Researcher: The target is a DUF7674 domain-containing protein from Pseudomonadota: MSAWRRKAIEAAPELSQTIQRSCSAMAAWIELRFSFKQAVKRGDMQQSRRILDYARYCLAAPSAEINTAVVFGFIEHLAEDDVVRSQLPKLISARELKDWRTIMLNHAGEEEIEKLEAALRLK

The starting nanobody is: EVQLVESGGGLVQPGGSLTLSCAASGFPFSVLDHAWYRQAPGKKRELVAFISLDDGTMYMDSVKGRFTISRDNAKNSVYLQMNSLRAEDTAVYYCAALNLSTLILSWGQGTLVTVSS

The predicted pose of the binder on its target:
């Protein structure tokens, strides 16, 4: 089992079978994105942080394929849901928002990103 | 600053084929990931396919087996071969480039593909 697959299962053990059957890192990130959204909406901040920490691991990985999968499959979508976006100040840093701003604008409006930036300044 | 110019869009019948091209300039082509997105009327822009720096490719399920992304580093160009086109493939297609060092995503202006009898 590859390292990215083992780490994904550690972050979301309930998706172990789904991740083991995934044909690619991107396919796994589509499932992880859904799991993250549900965890945030039910207030499971521990699960939310585990999945987000795995995303950070993927961004630092030495594989462009792994980096690309997490960017397009997860980071791009982080701010698109209103409920999830409202909780992001508890989960990400101002520096991360600055770094991810351009990709997140693909699925969130500029006004919504500006509100998130303001919320992070108050935190 | 990355500049991206798409071409190759047009009107095609169901079952037909088109090749979209994206010429990149203004930044070293070999350090960018590339993607094709599309936006149908009244819909959000959606990822269609990407190709990473190390030639890893990914496709959304709706186009898998019909579309092929490729690149030519010598020509600073990315391609999307679209086969077996369907009416639901009608959209403006955008080339995108991702700089993994900065996470900046750059866009072209788009090229229209219309699949219609």
């Amino acid at each position: 089992m590859s390292a990215w697959r083992r780490k994904a299962i550690e972050a979301a053990p309930e998706l172990s079978q789904t991740i083991q059957r995934s044909c690619s890192a991107m396919a796994a990130w589509i499932e992880l994105r859904f799991s993250f959204k549900q965890a945030v909406k039910r207030g499971d901040m521990q699960q939310s942080r585990r999945i987000l920490d795995y995303a950070r691991y993927c961004l630092a990985a030495p594989s462009a394929e792994i980096n690309t999968a997490v960017v397009f499959g997860f980071i791009e979508h982080l701010a698109e849901d209103d409920v999830v976006r409202s909780q992001l100040p508890k989960l990400i840093s101002a520096r991360e928002l600055k770094d991810w701003r351009t990709i997140m604008l693909n699925h969130a409006g500029e006004e919504e990103i500006e509100k998130l930036e303001a919320a992070l300044r108050l935190k | 600053e990355v500049q991206l110019v798409e071409s190759g869009g047009g009107l095609v019948q169901p079952g037909g084929s088109l090749t979209l091209s994206c010429a990149a300039s203004g930044f070293p082509f070999s350090v960018l990931d590339h993607a094709w997105y599309r936006q149908a009327p009244g819909k959000k822009r959606e990822l269609v396919a990407f190709i990473s720096l190390d030639d890893g490719t990914m496709y959304m399920d709706s186009v898998k087996g019909r579309f092929t992304i490729s690149r030519d580093n010598a020509k600073n160009s990315v391609y999307l071969q679209m086969n077996s086109l369907r009416a639901e493939d009608t959209a403006v297609y955008y080339c995108a480039a991702l700089n993994l060092s900065t996470l900046i995503l750059s866009w072209g202006q788009g090229t229209l593909v219309t699949v219609s009898s």

How does it sit?

Modeller: Largely against helices. Numbering each chain sequentially, binder A35, Y37, L47, F50, L98 and L105 surround target F72, while CDR2 reaches target M26, A64 and T68. All structures and binding effects here are computed rather than measured.

Researcher: What does S52->L do in the binder's CDR2?

Modeller: The serine touches only target A64. With leucine, predicted binding is much stronger, making this the running best. L52 spans target A64, E65 and T68, probably burying more of that helix. Binder K44 and R45 also gain contacts, though a few others disappear.

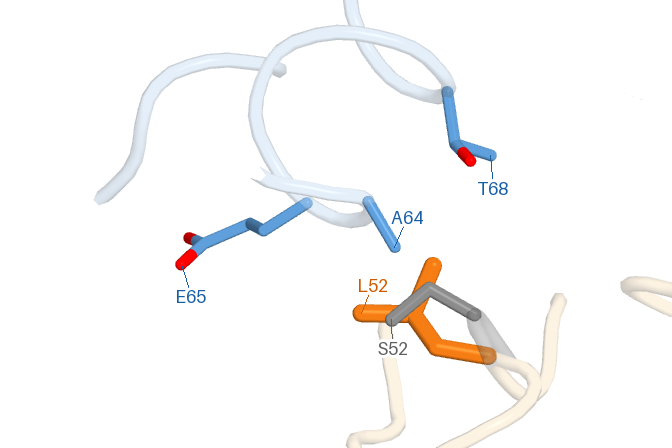
S52->L beside target A64, E65 and T68, with the old side chain gray, the new orange and the target blue. In every panel, a dashed line is a polar contact in that particular model; the text counts only contacts that most of the models share.

Researcher: And H34->M with M58->F?

Modeller: H34, in CDR1, has no steady contact; M58, in CDR2, rests on target M26. The predicted effect is positive, and both mutations join the running best. M34 makes no steady contact either. The F58 ring may cover target M26 better, but neither mutation can be credited alone.

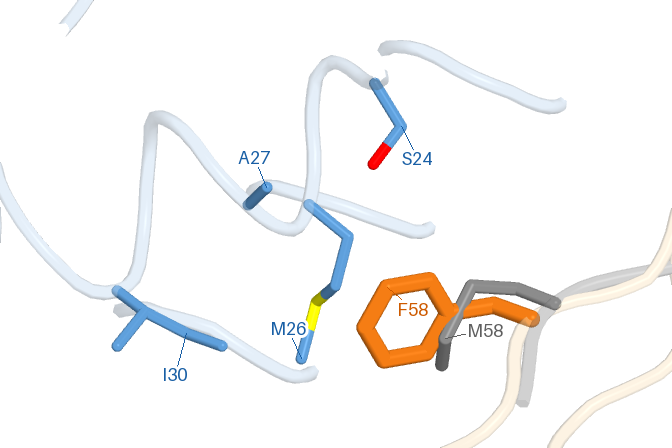
M58->F near target S24, M26, A27 and I30.

Researcher: What about A35->E with F58->G?

Modeller: A35 touches target F72, and F58 target M26. Predicted binding is much weaker. Glycine gives up its contact, while E35 puts a charge against the target's F72 ring. Either could be costly, and some framework contacts go too.

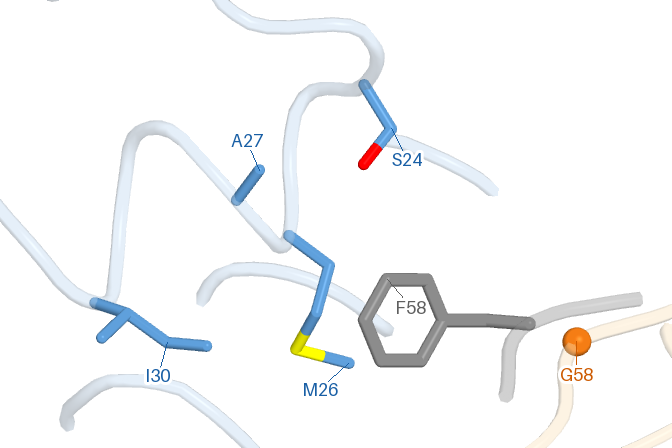
F58->G near target S24, M26, A27 and I30.

Researcher: D33->T with L53->P?

Modeller: D33, in CDR1, lies against target T68 and hydrogen-bonds to it; L53 grazes target A64. Predicted binding is about level with the running best. T33 keeps the bond and reaches target F72, and P53 settles on target A64, apparently without net benefit.

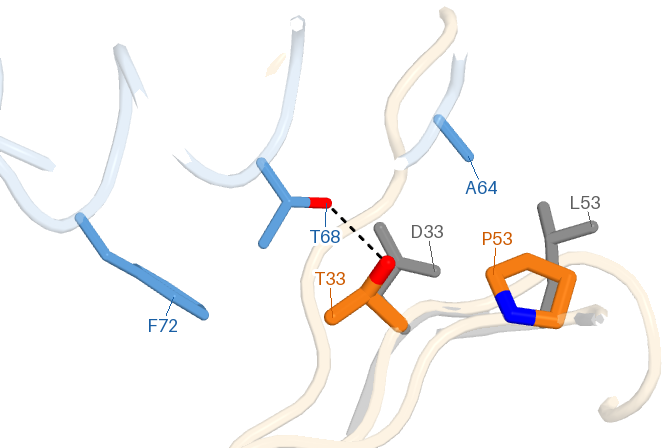
D33->T and L53->P with target A64, T68 and F72.

Researcher: D33->N with L52->H?

Modeller: Both original residues meet target T68, and L52 also covers target A64 and E65. The pair has a negative predicted effect. N33 retains only the hydrogen bond, and H52 loses target A64, so reduced packing along this helix may be responsible.

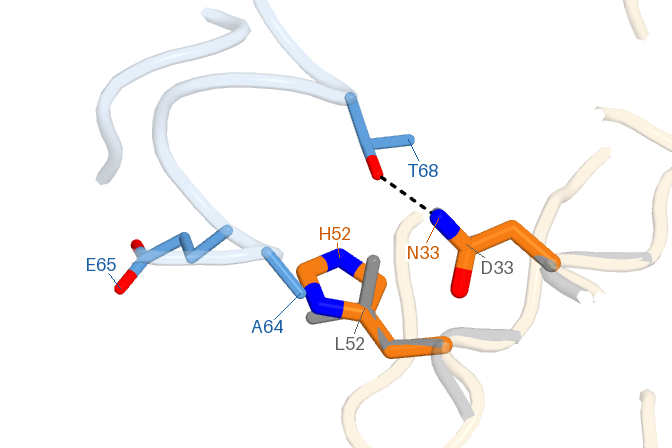
L52->H and D33->N with target A64, E65 and T68.

Researcher: What does D33->T do alone?

Modeller: It replaces the aspartate bonded to target T68, and predicted binding is essentially unchanged. Threonine makes that hydrogen bond too, suggesting the charge is unnecessary.

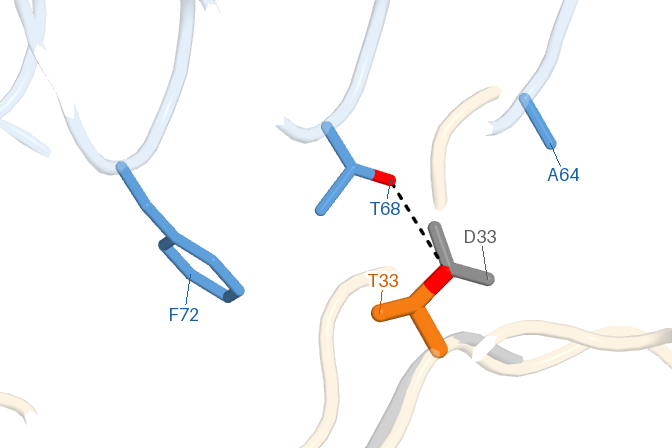
D33->T with target A64, T68 and F72.

Researcher: And D33->T with F58->W?

Modeller: In the running best, these positions touch target T68 and M26 respectively. The predicted effect is neutral. T33 keeps the hydrogen bond and W58 stays on target M26, where a larger ring seems to add nothing.

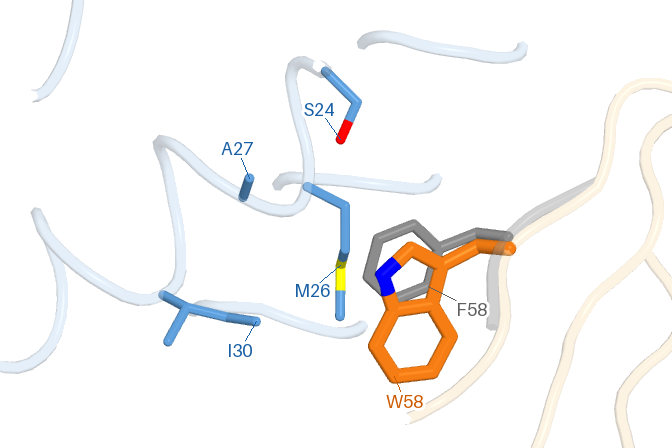
F58->W near target S24, M26, A27 and I30.

Researcher: How about D33->V with I104->H?

Modeller: D33 bonds to target T68, while I104, in CDR3, only brushes target T102. Predicted binding stays about the same. Valine cannot form that bond, and H104 sits more closely on target T102. Either the bond matters little or the changes offset each other.

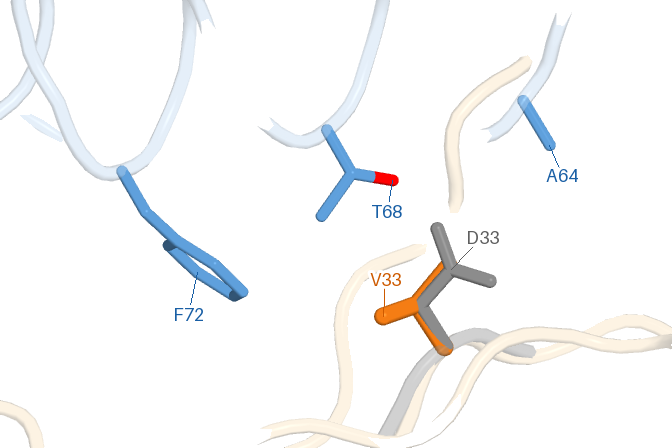
D33->V with target A64, T68 and F72.

Researcher: L53->S with L103->I?

Modeller: L53 skims target A64. L103, in CDR3, contacts target L59, and its backbone hydrogen-bonds to target T102. The predicted effect is strongly negative. S53 has no steady contact, and the isoleucine shifts to target V71 and I103, losing the backbone bond. Binder R45 loses its backbone bonds too. Branching near the backbone may displace CDR3, though the serine could contribute.

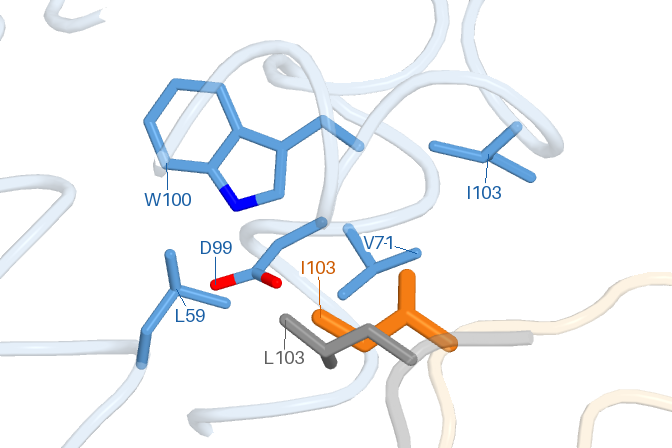
L103->I among target L59, V71, D99, W100 and I103.

Researcher: What happens with F50->A?

Modeller: This CDR2 ring bridges target M26, T68 and F72. Without it, predicted binding is weaker. Alanine reaches only target F72, which binder A35 and Y37 stop touching. The ring probably both fills space and supports its neighbours' packing.

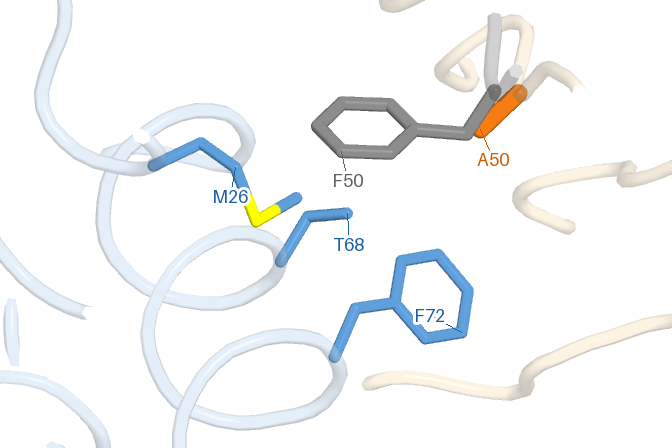
F50->A with target M26, T68 and F72.

Researcher: D33->T with F58->E?

Modeller: The aspartate meets target T68, and the phenylalanine target M26. There is no appreciable predicted change. T33 keeps its bond and touches target F72. E58 lies along target M26 and hydrogen-bonds to target S24, which may compensate for the missing ring.

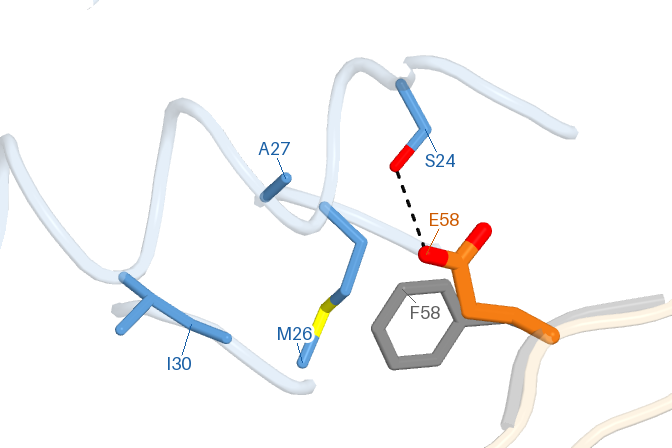
F58->E near target S24, M26, A27 and I30.

Researcher: And F58->L by itself?

Modeller: Again the ring on target M26 is replaced. Predicted binding becomes much weaker. Leucine still touches that methionine, so the contacts do not explain the drop.

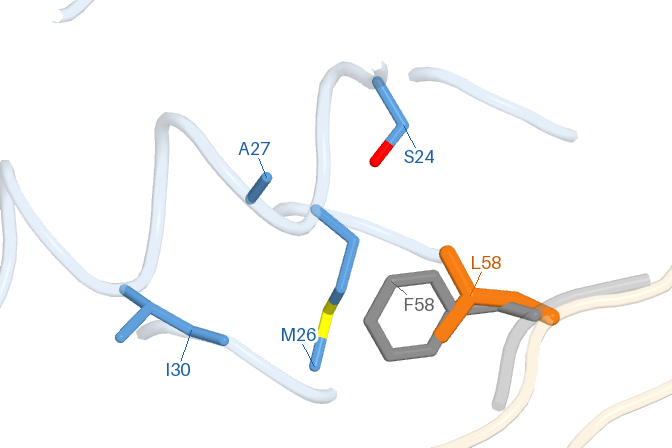
F58->L near target S24, M26, A27 and I30.

Researcher: A35->I?

Modeller: The alanine's methyl group sits against target F72. This variant's predicted effect is negative. Isoleucine keeps that contact, but binder K44 loses target H107, and R45 its bonds to target N106. The extra bulk may nudge the framework away.

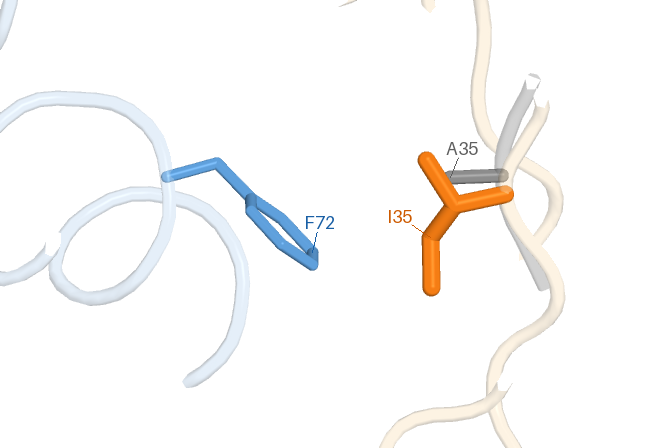
A35->I beside target F72.

Researcher: What about L98->N with I104->P in CDR3?

Modeller: L98 lies against target V71 and F72, and I104 grazes target T102. Predicted binding is far weaker. N98 instead hydrogen-bonds to target N67 and T68, P104 rests on target T102, and binder R45 loses its bonds. Polar contacts may be a poor substitute for hydrophobic packing here, or proline may distort the loop.

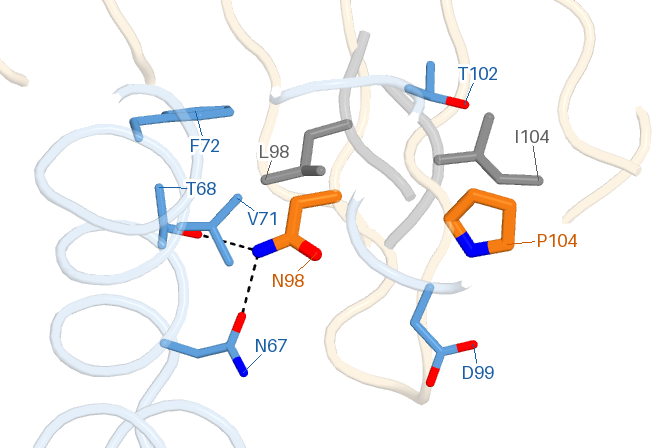
L98->N and I104->P with target N67, T68, V71, F72 and T102.

Researcher: Binder T102->V with I104->H?

Modeller: They lightly touch target D99 and target T102, respectively. The predicted effect is neutral. Valine remains marginal and histidine makes fuller contact, suggesting both side chains are peripheral.

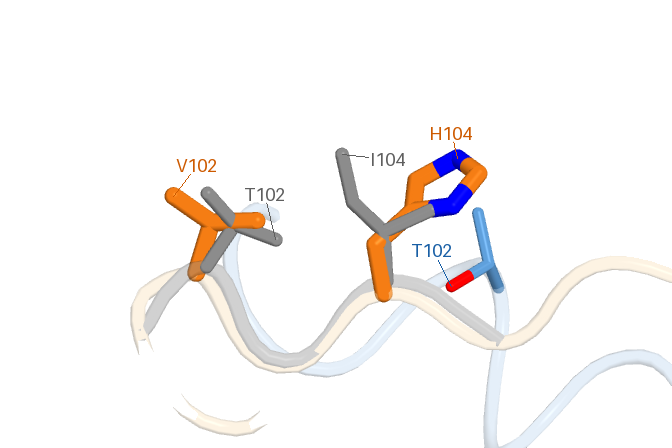
Binder I104->H and T102->V beside target T102.

Researcher: D55->G?

Modeller: This CDR2 aspartate has no lasting target contact. Predicted binding holds steady. Glycine has none either, so there was probably little to lose.

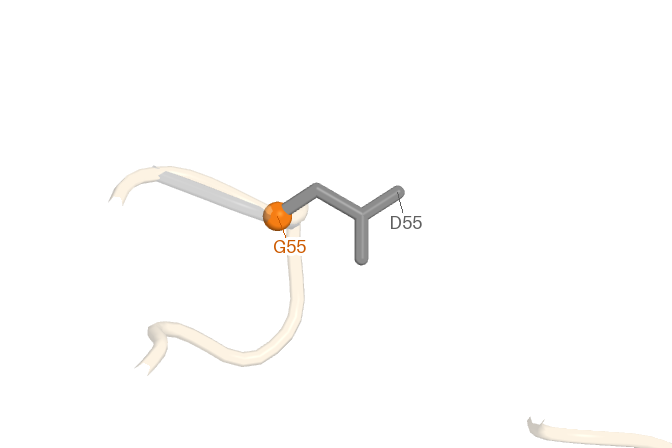
D55->G, with no target residue close enough to draw.

Researcher: D33->L with L52->V?

Modeller: D33 bonds to target T68, and L52 covers target A64, E65 and T68. Together the mutations weaken predicted binding. L33 touches target T68 without the bond, and the shorter valine misses target E65. Since another variant tolerates losing that bond, valine's reach is the likelier cause, though it is not isolated.

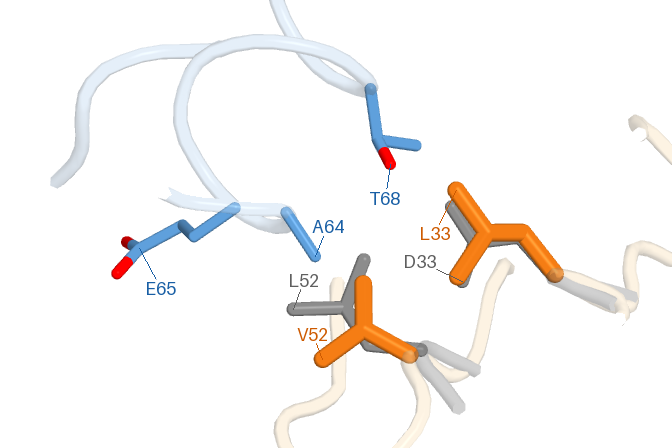
L52->V and D33->L with target A64, E65 and T68.

Researcher: I104->Y?

Modeller: The isoleucine just reaches target T102. With tyrosine, predicted binding is much the same. Both Y104 and binder L105 now lean on that threonine, where extra packing seems to count for little.

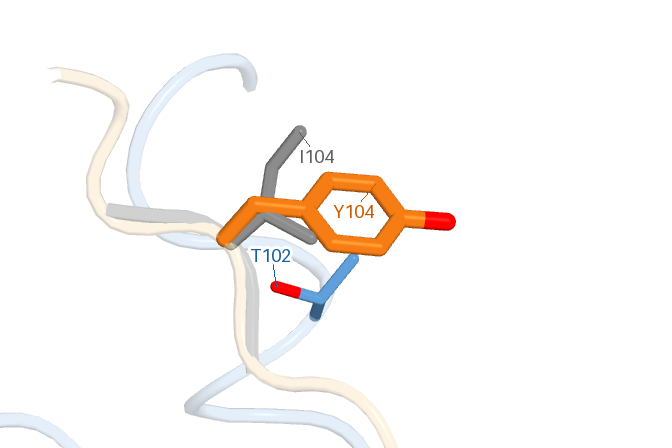
I104->Y beside target T102.

Researcher: Which design is best overall?

Modeller: The one carrying S52->L, H34->M and M58->F, with much stronger predicted binding than the start and a confidently modelled interface: EVQLVESGGGLVQPGGSLTLSCAASGFPFSVLDMAWYRQAPGKKRELVAFILLDDGTFYMDSVKGRFTISRDNAKNSVYLQMNSLRAEDTAVYYCAALNLSTLILSWGQGTLVTVSS

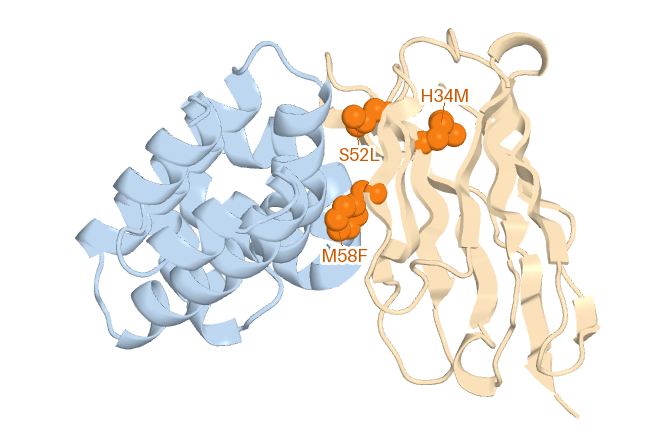
The final complex, with the target pale blue, the binder pale orange and the mutated side chains as orange spheres.

Researcher: So what does this target want from a binder?

Modeller: The predictions favor hydrophobic coverage of the target helix from A64 to F72: leucine at binder position 52, a ring at 50, a small residue at 35 and probably leucine at 98. They also favor keeping binder L103, with its backbone bond to target T102. Binder R45 bonds to target N106 and H107, contacts that erode in several variants with weaker predicted binding.

At binder position 58, phenylalanine suits target M26, and tryptophan or glutamate is tolerated alongside D33->T. Leucine fares badly, so hydrophobicity alone is not enough. Binder positions 33, 55, 102 and 104 accept some substitutions without predicted gain. The predictions argue against bulk at 35 or trimming 50 and, less certainly because the mutations come paired, against charge at 35, histidine or valine at 52, glycine at 58, asparagine at 98, isoleucine at 103 and proline at 104.